An arginine on a helix of the target, a NUDIX hydrolase domain-like protein from Mucorales, lies in the middle of the site, where several side chains of a nanobody binder meet it. All structures and binding effects described here come from computation, and none is measured.

Target sequence: EYGLTAREGRANNTVDENGIRQVAGCLPIDPINHRFLLITSTSDKNVWVIPKGGWEQDETVRQAAMRETWEEAGVKGPLTRHIGTFVEKAREGGIRAHHWIYEMEIREVAQRFPEEHKRERRW

Starting nanobody: QVQLVESGGGLVQSGDSLRLSCTASGRSISTMIMGWYRQAPGKRRELVADIGRKGNTYYADSVKGRFTISRDNTKDTVYLQMNSLKPEDTAVYYCNAVSIPSRAEYWGKGTQVTVSS

A model of the two together, with the target as the first chain:
Amino acid sequence: EYGLTAREGRANNTVDENGIRQVAGCLPIDPINHRFLLITSTSDKNVWVIPKGGWEQDETVRQAAMRETWEEAGVKGPLTRHIGTFVEKAREGGIRAHHWIYEMEIREVAQRFPEEHKRERRW
Amino acid sequence: QVQLVESGGGLVQSGDSLRLSCTASGRSISTMIMGWYRQAPGKRRELVADIGRKGNTYYADSVKGRFTISRDNTKDTVYLQMNSLKPEDTAVYYCNAVSIPSRAEYWGKGTQVTVSS
């Protein structure tokens, strides 16, 4: 069961065999109204992003995707498919992270959630 | 190349148990995250259970307490023990593997589970 507090301390983040940080997240969808939910970036409130964050070693990538979506967007639902795994490049040309992005069918939109003070939500 | 073969599906009555198996070939599952999805007629496929490389598990709310996922890396096999089955559990169940090193995802062909009342 998810609480109202986001997890802190990323010392347990998952890396692959080459040391690349692994990130998990969801595109939360409302299939009835043919729309999806985005949230504001904490670094730029004019930028809308999907919920995502570091995949911790004590969880599967799909659990991490769901947890990050709860923490950042306050929505829950089943994962329906793996959209893809995407490469985040560093400014200097290397690979900074891999992003595992899953589609989530929204079943619940909460009024209170861990990052509600940092994020706006928009369809 | 990884191939996943499911077995153990069938027709059962409400309240019965079934154990699904998924055996991998081509690569050890020790480096993979294994899972089960299901798809009922007219519905989208949904994640049912997930098990990580270290054995940590996740269950969808609809099956929590009734289904148990487990893995045996020495046999390259993942299991789904399904207890107290309900007609709502009727679906094609798909085995899924995700390889972290290669970022590859593999699917089985599915096995039908039908629960009559």
């Amino acid at each position: 069961e998810y609480g109202l507090t986001a997890r802190e301390g990323r010392a347990n983040n998952t890396v692959d065999e080459n040391g690349i940080r692994q990130v998990a997240g969801c595109l939360p969808i409302d299939p009835i109204n043919h729309r999806f939910l985005l949230i504001t970036s904490t670094s730029d409130k004019n930028v809308w992003v999907i919920p995502k964050g570091g995949w911790e070693q004590d969880e599967t990538v799909r659990q991490a995707a769901m947890r990050e979506t709860w923490e950042e967007a306050g929505v829950k639902g089943p994962l329906t498919r793996h959209i893809g795994t995407f490469v985040e490049k560093a400014r200097e040309g290397g690979i900074r992270a891999h992003h595992w992005i899953y589609e989530m069918e929204i079943r619940e939109v909460a009024q209170r959630f861990p990052e509600e003070h940092k994020r706006e939500r928009r369809w | 190349q990884v191939q996943l073969v499911e077995s153990g599906g069938g027709l059962v009555q409400s309240g019965d148990s079934l154990r699904l198996s998924c055996t991998a070939s081509g690569r050890s599952i020790s480096t993979m995250i294994m899972g089960w999805y299901r798809q009922a007629p007219g519905k989208r496929r949904e994640l049912v259970a997930d098990i990580g490389r270290k054995g940590n598990t996740y269950y969808a709310d609809s099956v929590k307490g009734r289904f148990t996922i487990s893995r045996d890396n020495t046999k390259d096999t993942v299991y789904l023990q399904m207890n107290s089955l309900k007609p709502e559990d009727t679906a094609v169940y798909y085995c899924n593997a995700v390889s972290i090193p290669s970022r590859a995802e593999y699917w089985g062909k599915g096995t039908q589970v039908t629960v009559s009342s």

Numbering runs sequentially along each chain rather than by an antibody scheme. That arginine is target Arg62, and the binder's Tyr37, Leu47, Asp50 and Asn96 surround it. Each variant is compared with the parent, the best design so far, which stays in place unless a variant beats it.

Would P101F with E105Q hurt the binder's grip? In its CDR3, Pro101 grazes target Glu17, while Glu105 rests against target His82 and hydrogen-bonds to it. Yes, predicted binding weakens, and the variant has no reliable placement. A bulkier loop or the lost negative charge could be responsible, and the pair cannot separate them.

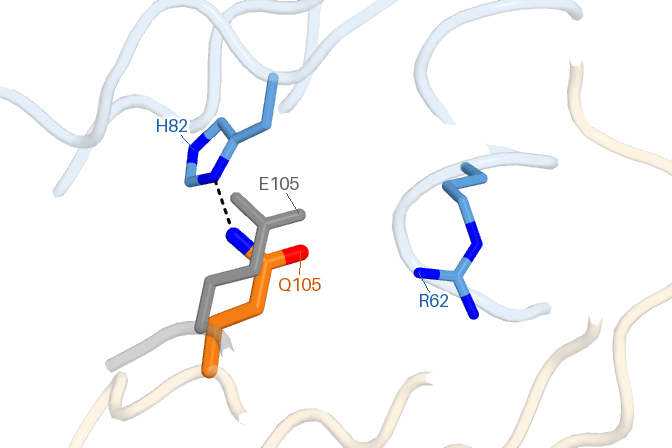
E105Q near target Arg62 and His82, with the old side chain gray, the new one orange and target residues blue. These views use one predicted model apiece and draw its polar contacts as dashes; the text counts only contacts that most of the models share.

What is the verdict on S99R, at a CDR3 serine that only brushes target Trp100? Strongly unfavorable in the prediction. No dependable complex emerges, so contacts cannot explain it, though a long, charged side chain may disturb the loop.

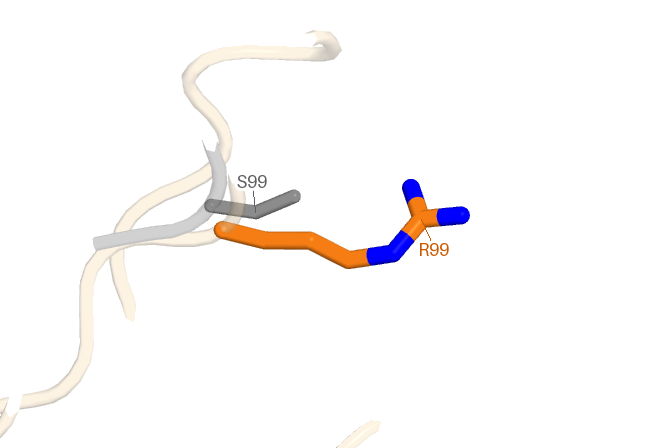
S99R, with no target residue close enough to be drawn.

Does G35Y with Y58T weaken binding? Gly35 in CDR1 lies at the edge of contact with target Arg62, and Tyr58 in CDR2 leans on target Gln63 and Met66. Yes, the predicted loss is large, and the docking becomes uncertain. One replacement adds a ring beside the arginine and the other removes a ring from the helix, so either could be costly.

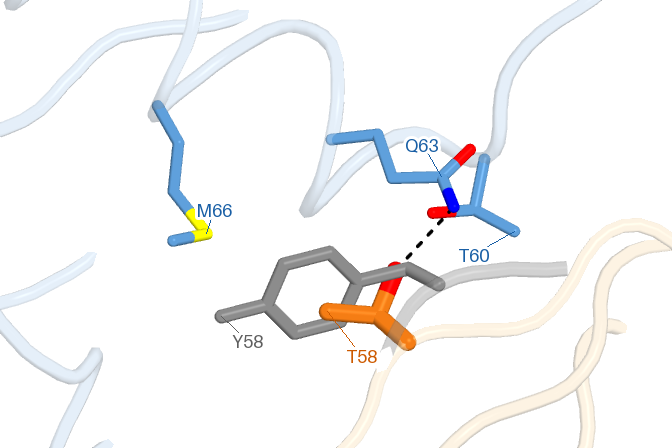
Y58T with target Thr60, Gln63 and Met66.

Would G35W with T57L hurt? The same glycine is replaced, along with CDR2 Thr57, whose backbone hydrogen-bonds to target Gln63. Yes, modelled binding falls sharply, with no settled pose. Leucine keeps the backbone groups, which makes crowding by tryptophan the likelier suspect, though neither replacement is isolated.

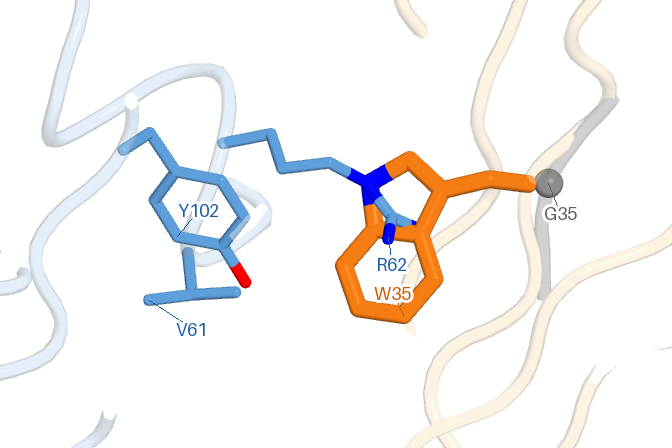
G35W laid onto the earlier design's pose, with target Val61, Arg62 and Tyr102.

How does K54L fare, given that this CDR2 lysine makes only glancing contact with target Gln57? Unfavorably: binding is predicted to weaken, and the placement is unreliable. Leucine cannot offer a hydrogen bond or charge, which may matter beside a polar, acidic target loop.

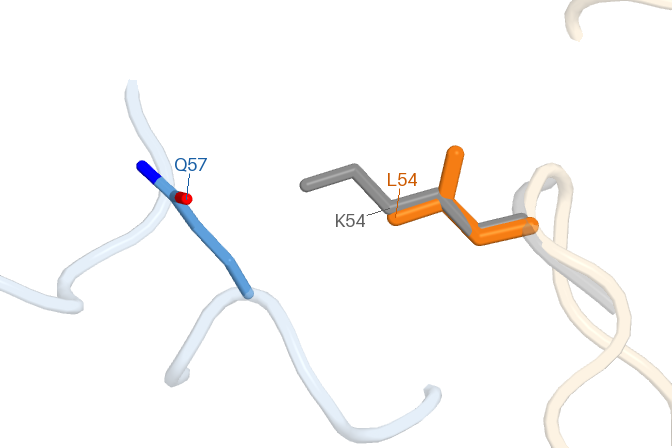
K54L with target Gln57.

Does D50E with R103Y weaken binding? Asp50 in CDR2 nestles against target Thr60 and Arg62, making a hydrogen bond to the first and a salt bridge to the second. Arg103 in CDR3 lies across target Thr85, His98 and Trp100. Yes, computed binding is much weaker, with no trustworthy pose. Glutamate keeps the charge but may overreach, and tyrosine may fit the strands poorly, so the blame cannot be assigned.

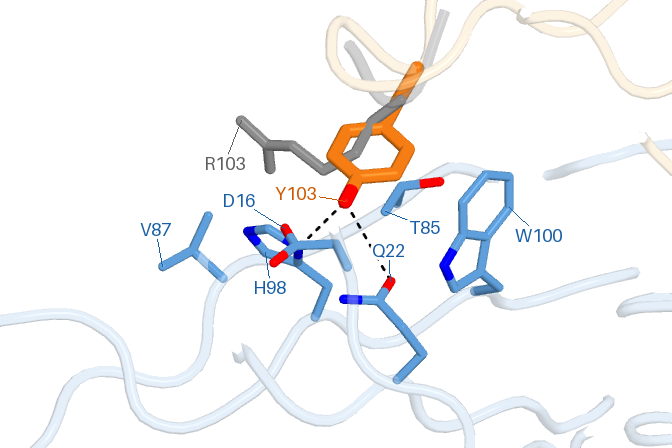
R103Y with target residues including Thr85, His98 and Trp100.

Would D50K alone hurt, replacing that same partner of target Thr60 and Arg62? Yes, severely in the prediction, and the binder finds no clear position. Lysine presumably turns attraction to the arginine into repulsion and, like glutamate, is longer than aspartate.

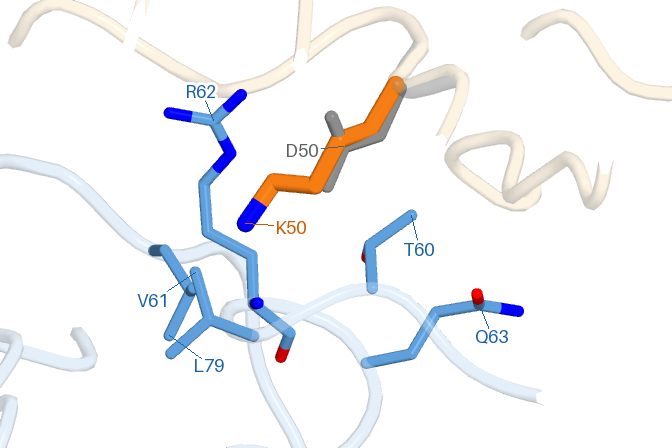
D50K laid onto the earlier design's pose, with target residues including Thr60 and Arg62.

What is the verdict on G35V, which puts a modest side chain on the glycine skirting target Arg62? Strongly unfavorable for predicted binding, with the docking unresolved. Since this replacement stands alone, it suggests that even valine is too large here.

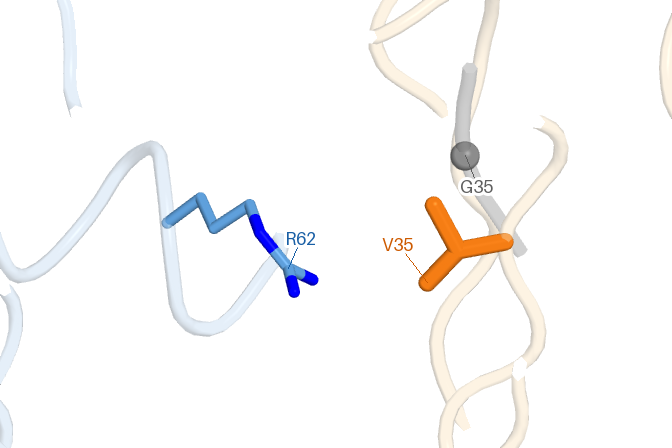
G35V with target Arg62.

Does R103G weaken binding, by removing the side chain that covers target Thr85, His98 and Trp100? Yes, the modelled loss is large, and no convincing complex forms. Arginine's long stem and flat tip probably suit this surface, while glycine leaves it bare and loosens the loop.

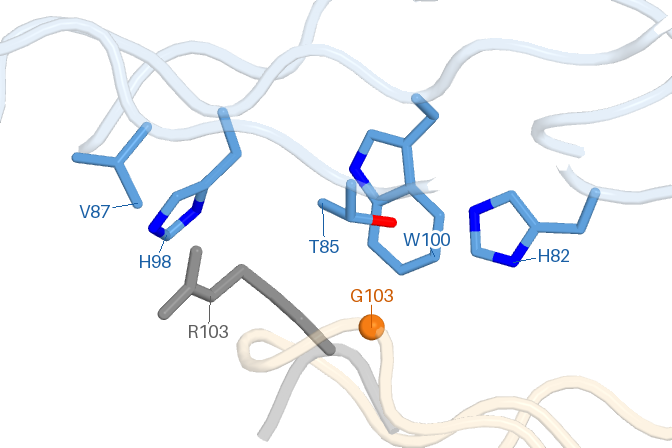
R103G with target residues including Thr85, His98 and Trp100.

Would Y58W hurt, exchanging the ring that leans on target Gln63 and Met66? No, predicted binding improves greatly, and this variant becomes the parent. Tryptophan keeps both partners, and its broader ring probably covers them better. Elsewhere, framework Arg44 gains a salt bridge to target Glu105 and escapes the like charge of target Arg81, while the binder's Ile33 and Asn56 lose contact with target Val61 and Glu59, respectively.

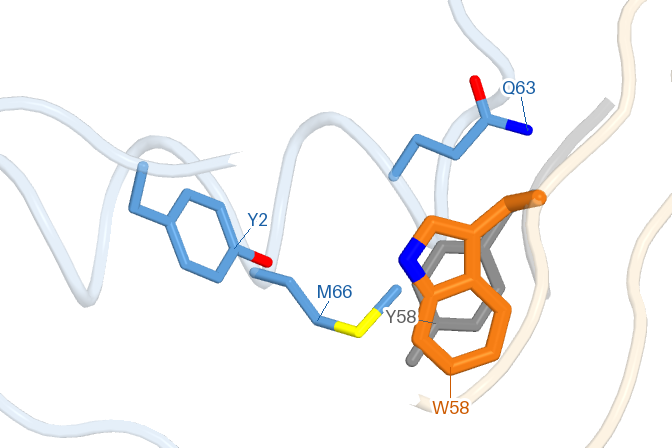
Y58W with target Tyr2, Gln63 and Met66.

How does R53I with W58Y fare? CDR2 Arg53 skims target Trp55, and Trp58 sits on target Gln63 and Met66. Unfavorably, with weaker binding predicted. Ile53 makes no lasting contact, and Tyr58 keeps both partners, but the binder's Arg44 loses target Glu105 and is again near target Arg81. This fits a preference for tryptophan, although R53I may contribute.

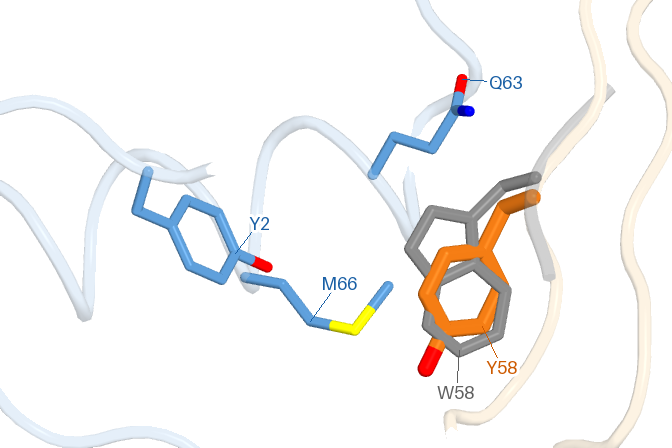
W58Y with target Tyr2, Gln63 and Met66.

Does P101A weaken binding, at the CDR3 proline that grazes target Glu17? No, it is predicted to strengthen it, and the replacement is carried forward. Alanine has no steady partner, but the binder's Ile100 now meets target Asp16, and its Glu105 touches and hydrogen-bonds to target Tyr102. A small residue free of proline's constraint may let the loop settle better.

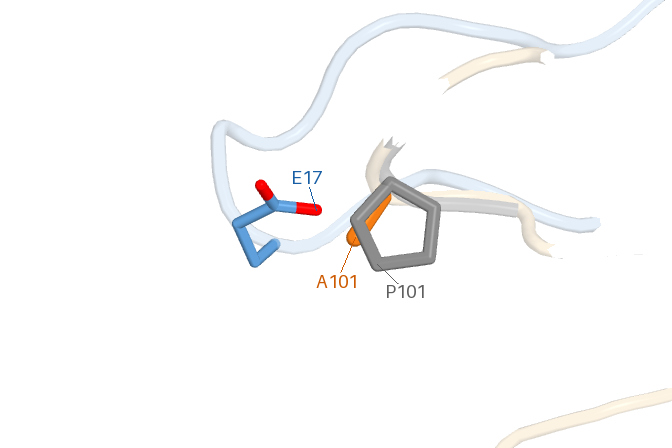
P101A with target Glu17.

Would A104R hurt, at a CDR3 alanine that hardly reaches target Trp100? No, predicted binding holds about steady, and the parent stays. Arginine makes equally little contact, so it probably points toward solvent.

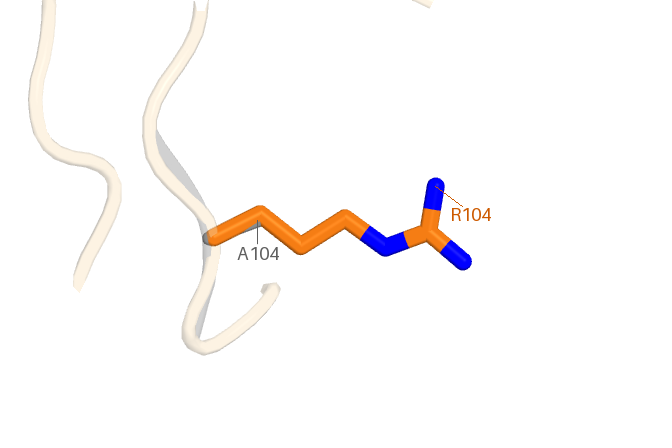
A104R, with no target residue close enough to be drawn.

What is the verdict on I33V with A104R? CDR1 Ile33 touches target Trp55, Thr60 and Val61, while Ala104 remains on the fringe of target Trp100. Favorable: modelled binding strengthens, and both replacements enter the parent. Val33 keeps target Trp55 and Thr60, leaving Val61 to the binder's Val98. The binder's Lys54 gains a hydrogen bond to target Gln57, and its Ile100 reaches target Gln22. Arg104 stays marginal and changed little alone, so the shorter valine probably drives the gain by allowing a closer fit.

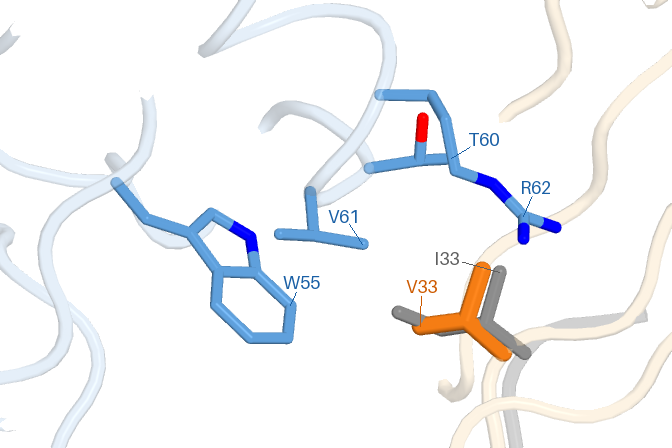
I33V with target Trp55, Thr60, Val61 and Arg62.

Does G35D weaken binding, placing an acid at the glycine next to target Arg62? Yes, the predicted loss is large, even though Asp35 forms a salt bridge with the arginine. The binder's Tyr37 also gains a hydrogen bond to it, but the binder's Val33, Val98 and Ile100 lose target Thr60, Val61 and Gln22, respectively, as Val33 shifts onto target Val61 and Trp100. As with the other replacements here, the likely problem is lack of room, which a complementary charge does not offset.

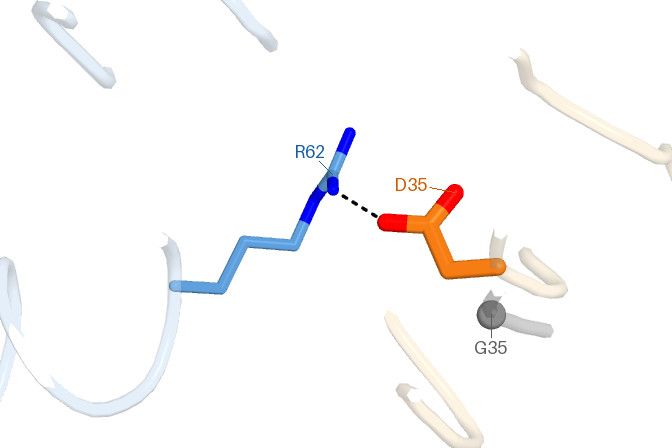
G35D with target Arg62.

Would G35E with R103E hurt? Gly35 borders target Arg62, and Arg103 now lies on target Thr85 and His98. Yes, computed binding drops steeply, and the pose is indeterminate. Crowding at position 35 and loss of the arginine are both plausible causes, since each position also fares badly when changed alone.

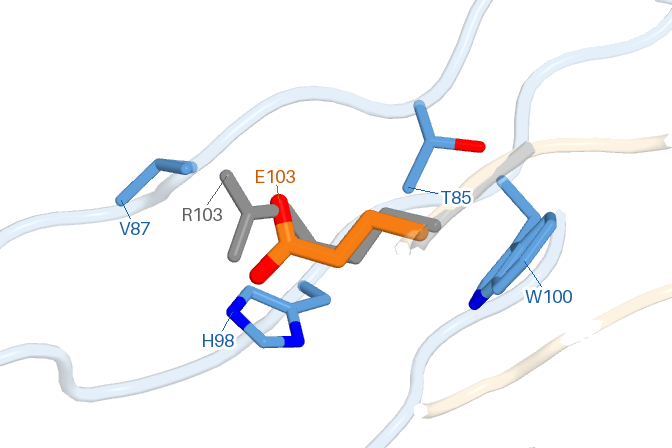
R103E with target Thr85, Val87, His98 and Trp100.

The best design overall carries I33V, Y58W, P101A and A104R. It is predicted to bind far better than the start, with a confidently modelled interface.

Final nanobody: QVQLVESGGGLVQSGDSLRLSCTASGRSISTMVMGWYRQAPGKRRELVADIGRKGNTWYADSVKGRFTISRDNTKDTVYLQMNSLKPEDTAVYYCNAVSIASRREYWGKGTQVTVSS

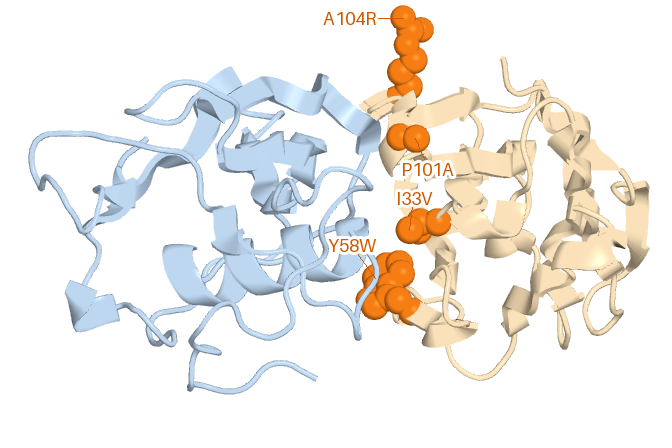
The final complex, with the target pale blue, the binder pale orange and side chains that differ from the start as orange spheres.

The predictions favor a binder that encloses target Arg62 with a short acid at position 50, supported by Leu47, Asn96 and Glu105, and leaves position 35 as glycine. They favor tryptophan at 58 over target Gln63 and Met66, a compact valine at 33 against target Trp55 and Thr60, and arginine at 103 along target Thr85 and His98. The binder's Val98 and Ile100 supply nonpolar contact with the target's tryptophans, while serine at 99 and alanine at 101 appear to suit the loop. At the rim, the binder's Lys54 pairs with target Gln57, its Arg44 with target Glu103 and Glu105, and its Glu46 with target Arg107, although the framework pairs are never varied. The predictions argue against a positive charge at 50, arginine at 99, leucine at 54, stripping the side chain from 103, and every side chain tried at 35, even one that makes a salt bridge.